# Shaping a nanobody against an inhibitor I9 domain

The nanobody studied here covers a face of β-strands and their adjoining loops, where exposed leucine, isoleucine and tyrosine side chains lie alongside several acidic residues. This surface belongs to an inhibitor I9 domain-containing protein from Capnocytophaga. All structures are predictions, and every binding outcome is inferred from them rather than measured.

Target sequence, which may be one domain of the protein: MNKFFLISIGLMLFSCKTLQKKVEQRDTDTLILLYEAATPTASLKKEFAKYGAEILYEYKNINGFAIRIPKEKSLEQAKTHFSKVKGVLSVEKDEKVEINQ

Starting nanobody: QVQLVESGGGLVQAGGSLRLSCAASGFPVSRYLNGWYRQAPGKQRELVAAITSSGTANYADFVEGRFTISRGNAKNTVYLQMNSLSVEDTAVYYCATLRLLSGRPPEVYWGQGTQVTVSS

A model of the two together, with the target as the first chain:
């Protein structure tokens, strides 16, 4: 068998490893974050910016944010990260599908 | 139509307990993020406790282990067990459901509120 076959196998294994690291299959790219009312929202916005998260919505009447996590970052790691931020009470993944399909 | 109805509020002495109920109709509570909020006179409404669709409960720091949020899926009801109540817990308590809609702003549904009054 020629050298092209062996090279293709090697590239596939390397590509699979790289793809698994790079690609997280996500139902959504959004986290819903609820915070304690006493929390300065400016401090939370600073944390979002530092992480590279985009604020989609701010809901002061429920003490909440909807934030978009960068595609190259793990959604589960982002959820864990923000759950440890002072004043954050709850972090939940946004549901991707509503029943009215 | 989506509806939330709170009950279980009332007058209680400091150190006492109350169990609030939030009966939901029009959707299953287990599917969404549910929360209890409170508002004392002249103050902003504040999050007390939340329970996620997966059943994870979280509490504001002022709760200090005194309250427990839970739900009964068979009765489609969210609960707040409140123990060791103090005068500072006096407020109208509201339940809320956050209906999370991908690509759209979340919808928030509120109950009418139930009064909790803690006497010293």
């Amino acid at each position: 068998m020629n050298k092209f076959f062996l090279i293709s196998i090697g590239l596939m294994l390397f590509s699979c490893k790289t793809l698994q690291k790079k690609v997280e299959q996500r139902d959504t790219d959004t986290l819903i974050l609820l915070y304690e009312a006493a929390t300065p929202t400016a401090s939370l916005k600073k944390e979002f910016a530092k992480y590279g998260a985009e604020i989609l919505y701010e809901y002061k009447n429920i003490n909440g944010f909807a934030i978009r996590i960068p595609k190259e970052k793990s959604l589960e790691q982002a959820k864990t990260h923000f759950s440890k931020v002072k004043g954050v009470l709850s972090v939940e993944k946004d549901e991707k599908v509503e029943i009215n399909q | 139509q989506v509806q939330l109805v709170e009950s279980g509020g009332g007058l209680v002495q400091a150190g006492g307990s109350l169990r609030l109920s939030c009966a939901a109709s029009g959707f299953p509570v287990s599917r969404y993020l549910n929360g209890w909020y409170r508002q004392a006179p002249g103050k902003q409404r504040e999050l007390v406790a939340a329970i996620t669709s997966s059943g994870t409960a979280n509490y504001a720091d002022f709760v200090e282990g005194r309250f427990t949020i839970s739900r009964g899926n068979a009765k489609n009801t969210v609960y707040l067990q409140m123990n060791s109540l103090s005068v500072e817990d006096t407020a109208v308590y509201y339940c809320a459901t956050l209906r999370l809609l991908s690509g759209r702003p979340p919808e928030v549904y509120w109950g009418q509120g139930t009064q909790v009054t803690v006497s010293s």

Numbering is sequential along each chain and follows no antibody scheme. At the start, binder Tyr37, Leu98, Val108 and Trp110 gather around target Ile62, while binder Leu33 and Leu47 cover target Leu34. The binder's third complementarity-determining region (CDR3) also reaches target Ile32, Tyr57, Tyr59, Asp94 and Lys96. Each candidate introduces one or more swaps into the running best and is compared with it.

## 1. Position 98

The CDR3 swap p.Leu98Tyr is predicted to be damaging, and the starting design remains the running best. Leucine rests against target Ile62, whereas the tyrosine variant cannot be placed reliably on the target. A large ring may crowd this hydrophobic cluster, but there are no dependable contacts to confirm that.

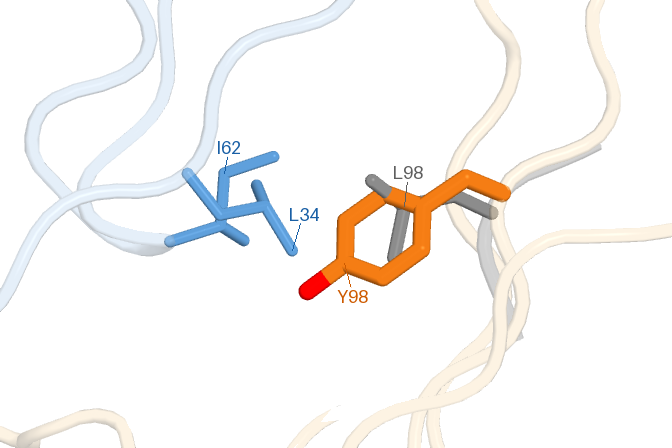
The p.Leu98Tyr swap beside target Leu34 and Ile62, with the old side chain in gray, the new one in orange and target residues in blue. Each close-up shows one of several predicted models, with close polar atoms joined by dashes; the text counts only contacts that most of the models share.

## 2. Positions 28, 102 and 104

The candidate p.Pro28Ile/p.Ser102Gly/p.Arg104Gly comes out ahead in the prediction and becomes the running best. Binder Ser102 leaned on target Lys96; now the backbones of binder Gly102 and Gly103 hydrogen-bond to target Asp94. The new Ile28 and Gly104 only graze the target. Binder Arg99 gains a bond to the backbone of target Val97 and binder Pro105 meets target Tyr59, although binder Ser53 loses its bonds to target Glu92. Glycine's flexibility plausibly lets CDR3 turn its backbone toward the aspartate, but this comparison cannot apportion credit.

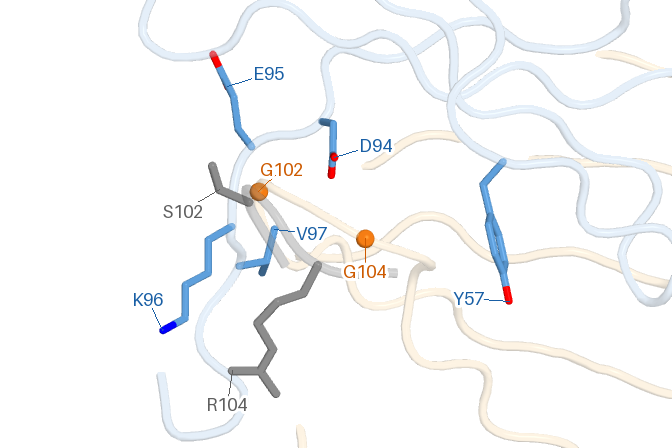
The p.Ser102Gly/p.Arg104Gly swaps with target Tyr57 and Asp94 to Val97.

## 3. Positions 59, 101 and 103

The combination p.Tyr59Met/p.Leu101Ile/p.Gly103Glu is predicted to be tolerated, without a gain, and is not kept. Binder positions 59 and 101 make marginal contact before and after. Glu103 gives up glycine's bond to target Asp94, and the loop also loses its bond from Gly102 and both bonds to target Val97. Binder Ser53 regains its bonds to target Glu92, which may compensate.

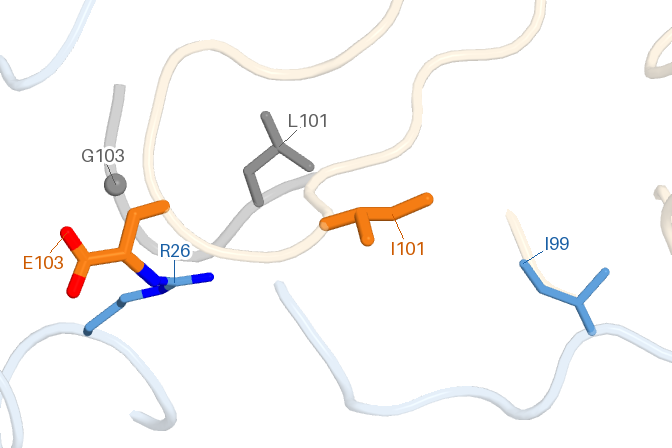
The p.Leu101Ile/p.Gly103Glu swaps with target Arg26 and Ile99, the old binder superimposed on the new pose.

## 4. Position 31

In CDR1, p.Arg31Asn is expected neither to help nor to hurt, so arginine stays. It lies against target Gln101 and hydrogen-bonds to that residue's backbone, while the shorter asparagine merely brushes target Val97. Contacts with the very end of the target chain, which may be mobile, appear to be worth little.

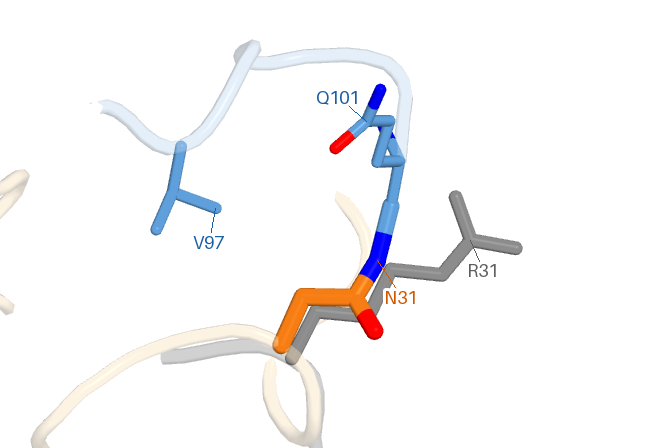
The p.Arg31Asn swap with target Val97 and Gln101.

## 5. Position 102

The reversion p.Gly102Ser is predicted to bind worse, and glycine is retained. Serine makes only a glancing contact with target Val97. The bonds from binder positions 102 and 103 to target Asp94 disappear, as does that from binder Arg99 to target Val97. This isolates one swap from candidate 2 and suggests that even a small side chain here disfavors the loop shape that engages the aspartate.

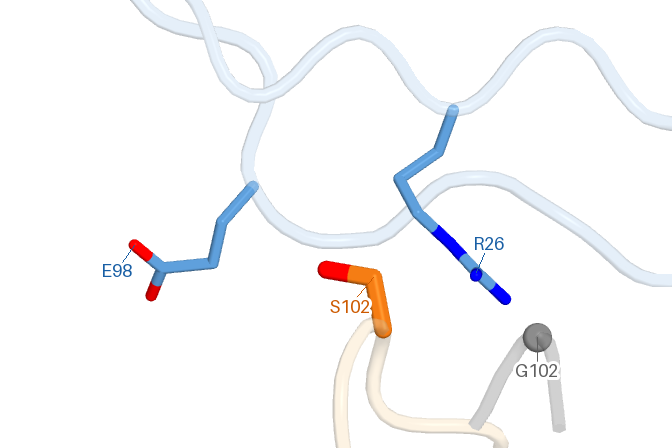
The p.Gly102Ser swap with target Arg26 and Glu98, the old binder overlaid on the new pose.

## 6. Position 32

With p.Tyr32Trp in CDR1, the nanobody is expected to be a weaker binder, and the swap is dropped. Tyrosine covers target Val97 and Ile99 and hydrogen-bonds to the backbone of target Glu98 and Ile99. Tryptophan keeps only the Val97 contact. Binder Arg31 settles against that valine, but binder Arg99 loses its bond to it. The larger indole apparently cannot reproduce tyrosine's pairing of a ring with a well-placed hydroxyl.

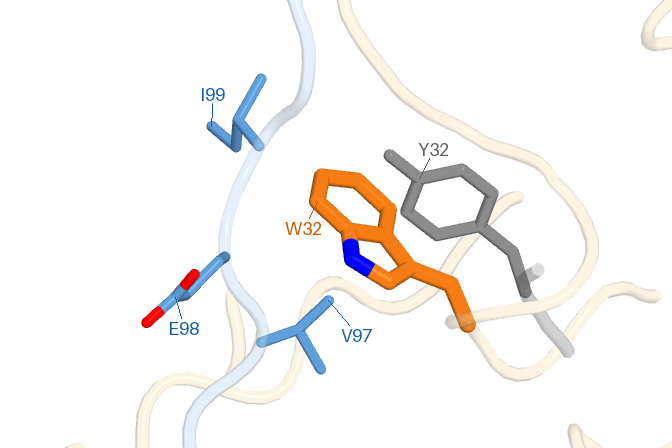
The p.Tyr32Trp swap with target Val97, Glu98 and Ile99.

## 7. Position 28

The conservative swap p.Ile28Val comes out level in the prediction and is not adopted. Isoleucine skims target Gln101, and valine skims target Asn100 and Gln101. So peripheral a CDR1 position probably has little use for one extra carbon.

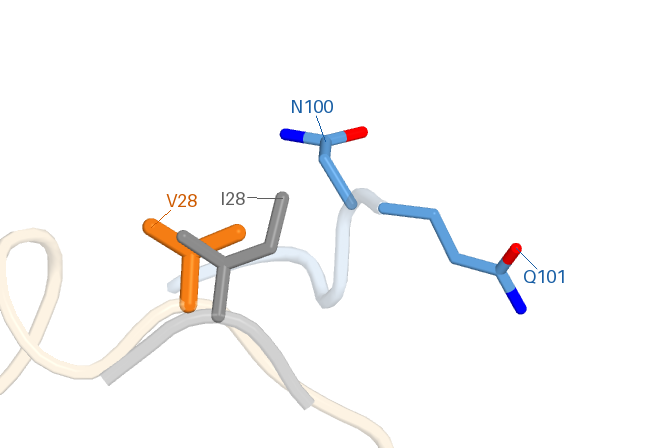
The p.Ile28Val swap near target Asn100 and Gln101.

## 8. Position 103

The swap p.Gly103Asn is predicted to be tolerated, leaving the running best unchanged. Glycine's backbone bond to target Asp94 fades to a light touch, suggesting that this particular bond is dispensable.

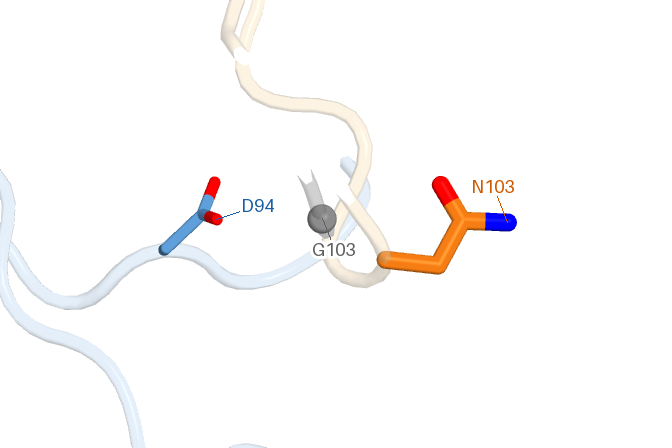
The p.Gly103Asn swap beside target Asp94.

## 9. Positions 103, 108 and 109

The candidate p.Gly103Lys/p.Val108Phe/p.Tyr109Leu falls far behind in the prediction and is discarded. In the running best, these three CDR3 residues respectively bond to target Asp94, press on target Ile62 and graze target Ile99. The variant yields no trustworthy arrangement of the complex. Phenylalanine might overfill the space around Ile62, but any of the swaps could be responsible.

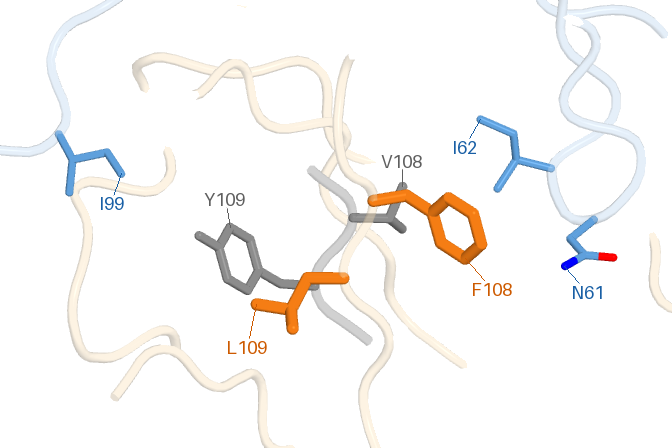
The p.Val108Phe/p.Tyr109Leu swaps with target Asn61, Ile62 and Ile99.

## 10. Position 26

Predicted binding is essentially unchanged by p.Gly26Arg, which is not carried forward. This CDR1 glycine scarcely reaches target Ile99, and arginine finds no lasting partner, so its charge presumably faces solvent.

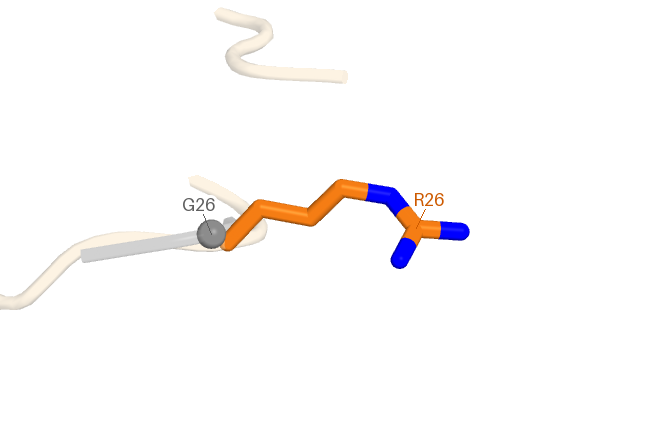
The p.Gly26Arg swap, with no target residue near enough to draw.

## 11. Position 100

The single swap p.Leu100Phe is predicted to be strongly advantageous and gives the new running best. Like leucine, phenylalanine sits against target Ile32 and shares a backbone-to-backbone hydrogen bond with target Val97, but it also reaches target Glu92. The broad ring probably covers the strand surface more completely, spanning the isoleucine and the nonpolar stem of the glutamate while leaving the backbone pairing intact.

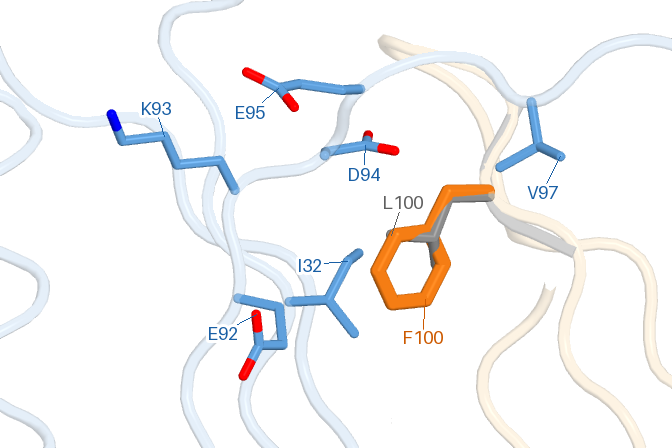
The p.Leu100Phe swap with target Ile32, Glu92 to Glu95, and Val97.

## 12. Position 106

Further along CDR3, p.Pro106Val is expected to help and joins the running best. Proline contacts target Tyr59; valine keeps that contact, adds target Ile32 and forms a backbone hydrogen bond to the tyrosine. The backbone of binder Gly104 also gains bonds to target Tyr59 and Asp94. Proline lacks an amide hydrogen and restricts the chain, so valine may both free the backbone for bonding and supply a useful hydrophobic branch.

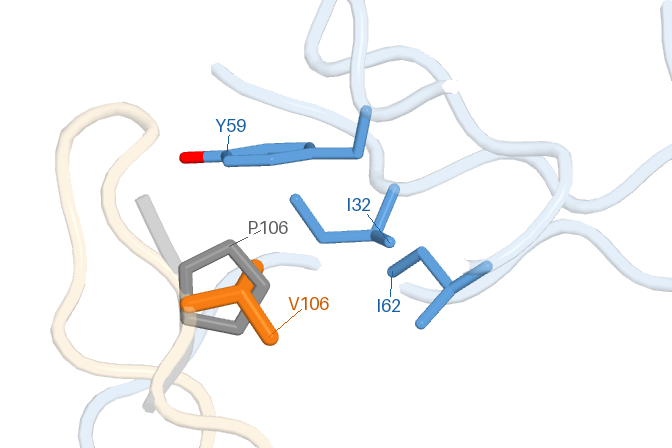
The p.Pro106Val swap with target Ile32, Tyr59 and Ile62.

## 13. Positions 100, 102 and 108

The candidate p.Phe100His/p.Gly102Lys/p.Val108Tyr is expected to be a much weaker binder and is set aside. His100 touches and bonds to target Asp94, but loses phenylalanine's contacts with target Ile32, Glu92 and Val97. Lys102 forfeits glycine's bond to Asp94 and brings a positive charge against target Lys96. Tyr108 stays on target Ile62 and adds a bond to target Asn61.

Elsewhere in the binder, Arg99, Gly103 and Gly104 each lose a hydrogen bond, while Ser53 recovers its bonds to target Glu92. Lost hydrophobic cover and charge repulsion are both plausible causes, though neither is isolated.

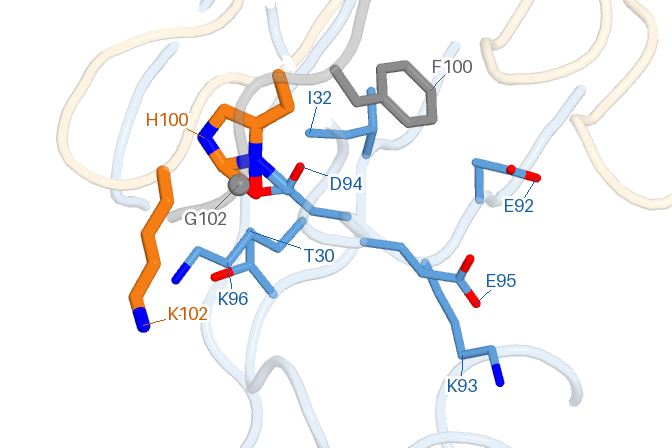
The p.Phe100His/p.Gly102Lys swaps with target Thr30, Ile32 and Glu92 to Lys96.

## 14. Position 31

The swap p.Arg31Tyr is predicted to be neutral, and arginine is kept. Its hold on target Gln101 gives way to faint tyrosine contacts with target Val97 and Gln101. As with asparagine, losing the bond to the chain end carries no evident cost.

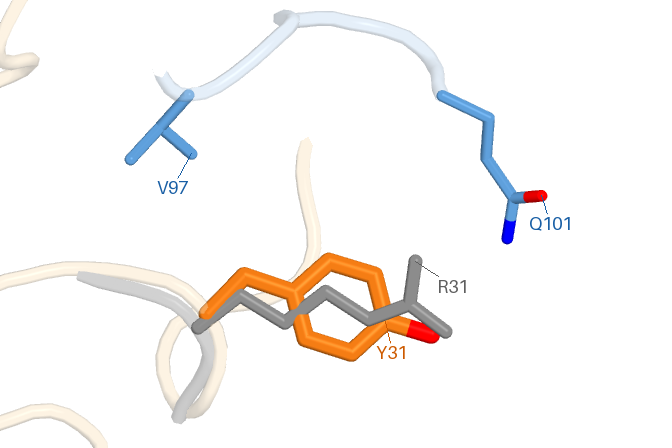
The p.Arg31Tyr swap near target Val97 and Gln101.

## 15. Positions 28, 104 and 108

Together, p.Ile28Tyr/p.Gly104Leu/p.Val108Ala are predicted to be severely damaging, and none is retained. Binder position 28 has no stable contact in either form. Leu104 lies against target Tyr57 but lacks glycine's backbone bonds to target Tyr59 and Asp94, and Ala108 hardly reaches target Ile62, which valine covered. Either the disturbed loop or the thinner hydrophobic cluster could account for the loss.

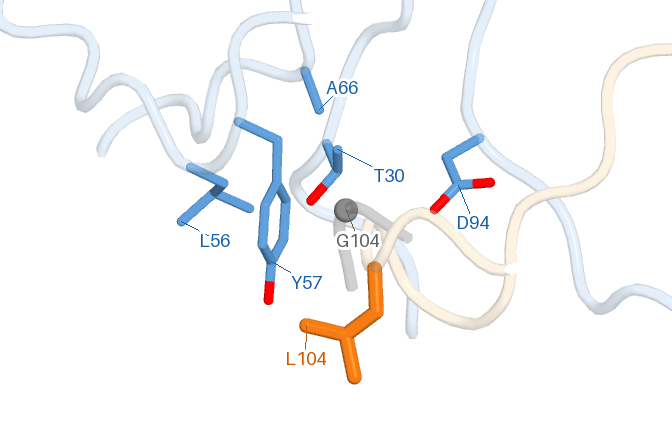
The p.Gly104Leu swap with target Thr30, Leu56, Tyr57, Ala66 and Asp94.

## 16. Positions 58, 101 and 104

The candidate p.Asn58Ser/p.Leu101Val/p.Gly104Ala is predicted to bind far worse, so the running best stands. In CDR2, Ser58 preserves asparagine's packing and hydrogen bond with target Leu89. Val101, like leucine, only brushes target Asp94 and Lys96. The clear difference is at binder Ala104, which loses the backbone bonds to target Tyr59 and Asp94. Even a methyl group may be too much here, although the accompanying swaps cannot be excluded.

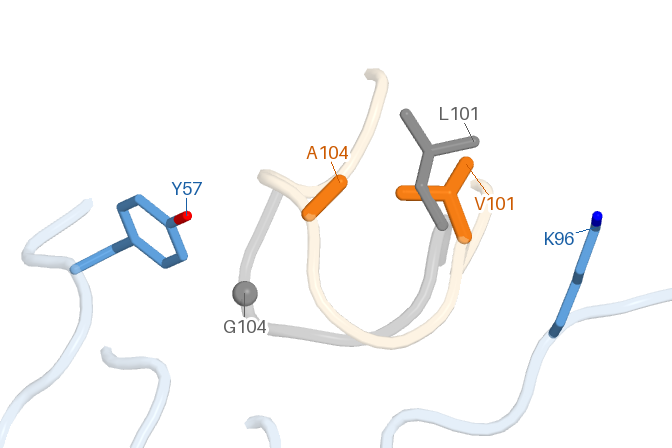
The p.Leu101Val/p.Gly104Ala swaps with target Tyr57 and Lys96, the old binder superimposed on the new pose.

## 17. Position 105

The prediction shows no real change for p.Pro105Phe, and proline remains. Both side chains rest on target Tyr57, and the larger ring finds no additional partner, which may be why it adds nothing.

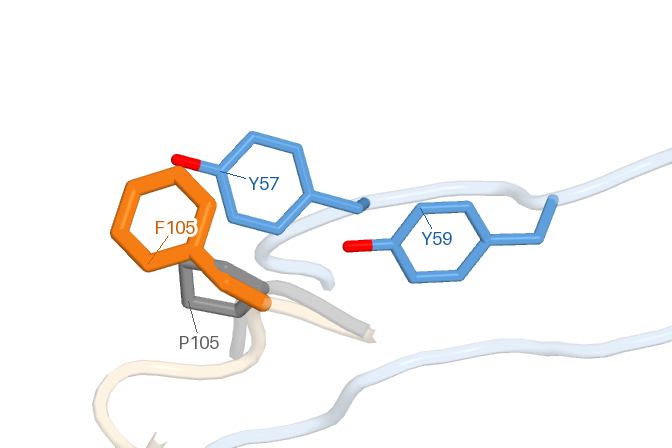
The p.Pro105Phe swap with target Tyr57 and Tyr59.

## 18. Position 103

The swap p.Gly103Ser is predicted to be tolerated but does not displace the running best. Serine retains the backbone bond to target Asp94, and binder Gly102 gains one to target Thr28, without apparent benefit.

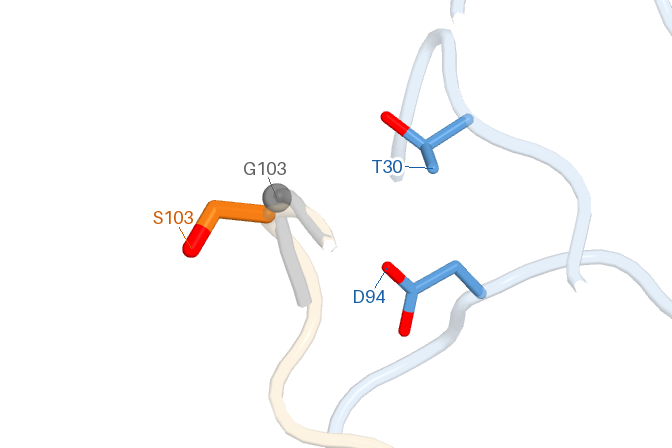
The p.Gly103Ser swap with target Thr30 and Asp94.

## 19. Position 103

The bulkier p.Gly103Leu comes out even in the prediction and is not kept. The backbone bond to target Asp94 again survives, and binder Gly102 again bonds to target Thr28. The similar behavior of serine and leucine suggests that the side chain here plays little part in the interface.

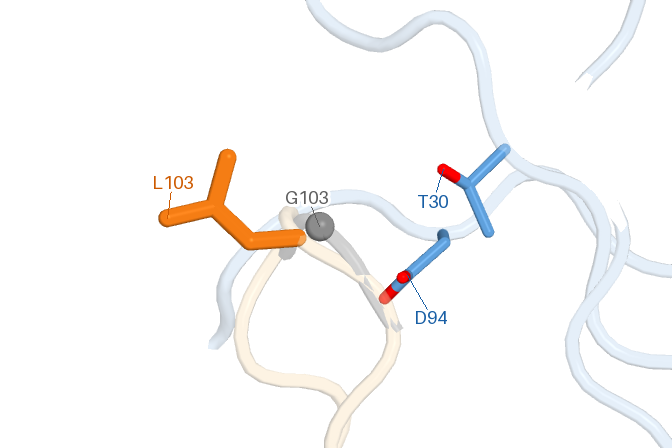
The p.Gly103Leu swap with target Thr30 and Asp94.

## What the target asks of a binder

The best design overall is candidate 12, which carries p.Pro28Ile/p.Leu100Phe/p.Ser102Gly/p.Arg104Gly/p.Pro106Val. It is predicted to bind far better than the starting nanobody, and its interface is modelled with confidence.

Final nanobody: QVQLVESGGGLVQAGGSLRLSCAASGFIVSRYLNGWYRQAPGKQRELVAAITSSGTANYADFVEGRFTISRGNAKNTVYLQMNSLSVEDTAVYYCATLRFLGGGPVEVYWGQGTQVTVSS

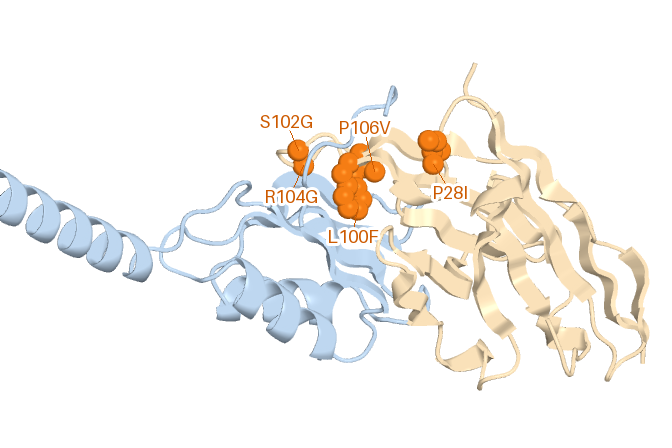
The whole final complex, with the target in pale blue, the binder in pale orange and side chains that differ from the start as orange spheres.

The predictions favor well-fitted hydrophobic cover of the strand face. Phenylalanine at binder position 100 and valine at 106, each supported by a single swap, meet over target Ile32 and extend to target Glu92 and Tyr59 respectively. Around target Ile62, the favored arrangement keeps the medium-sized aliphatic side chains of binder Leu98 and Val108. Tyrosine at 98 falls behind, as does every candidate altering 108, though always alongside other swaps. Binder Leu33, Tyr37, Leu47 and Trp110 complete this cover in the model but are never varied.

At target Asp94 and Tyr59, the predictions favor a loop that offers its backbone for hydrogen bonding. Glycine is preferred at binder position 102, as the reversion shows, and probably at 104, where the evidence comes only from combined swaps. Along the target's tail, binder Tyr32 supplies both packing and hydrogen bonding, while binder Arg99 and Phe100 bond to the backbone of target Val97.

Binder positions 26, 28, 31, 103 and 105 accept the single swaps tried without predicted gain or loss. What the predictions discourage is tryptophan at binder position 32, side chains at 102 and probably 104, a change of size beside target Ile62 and, less certainly, a polar ring at binder position 100 or a positive charge next to target Lys96.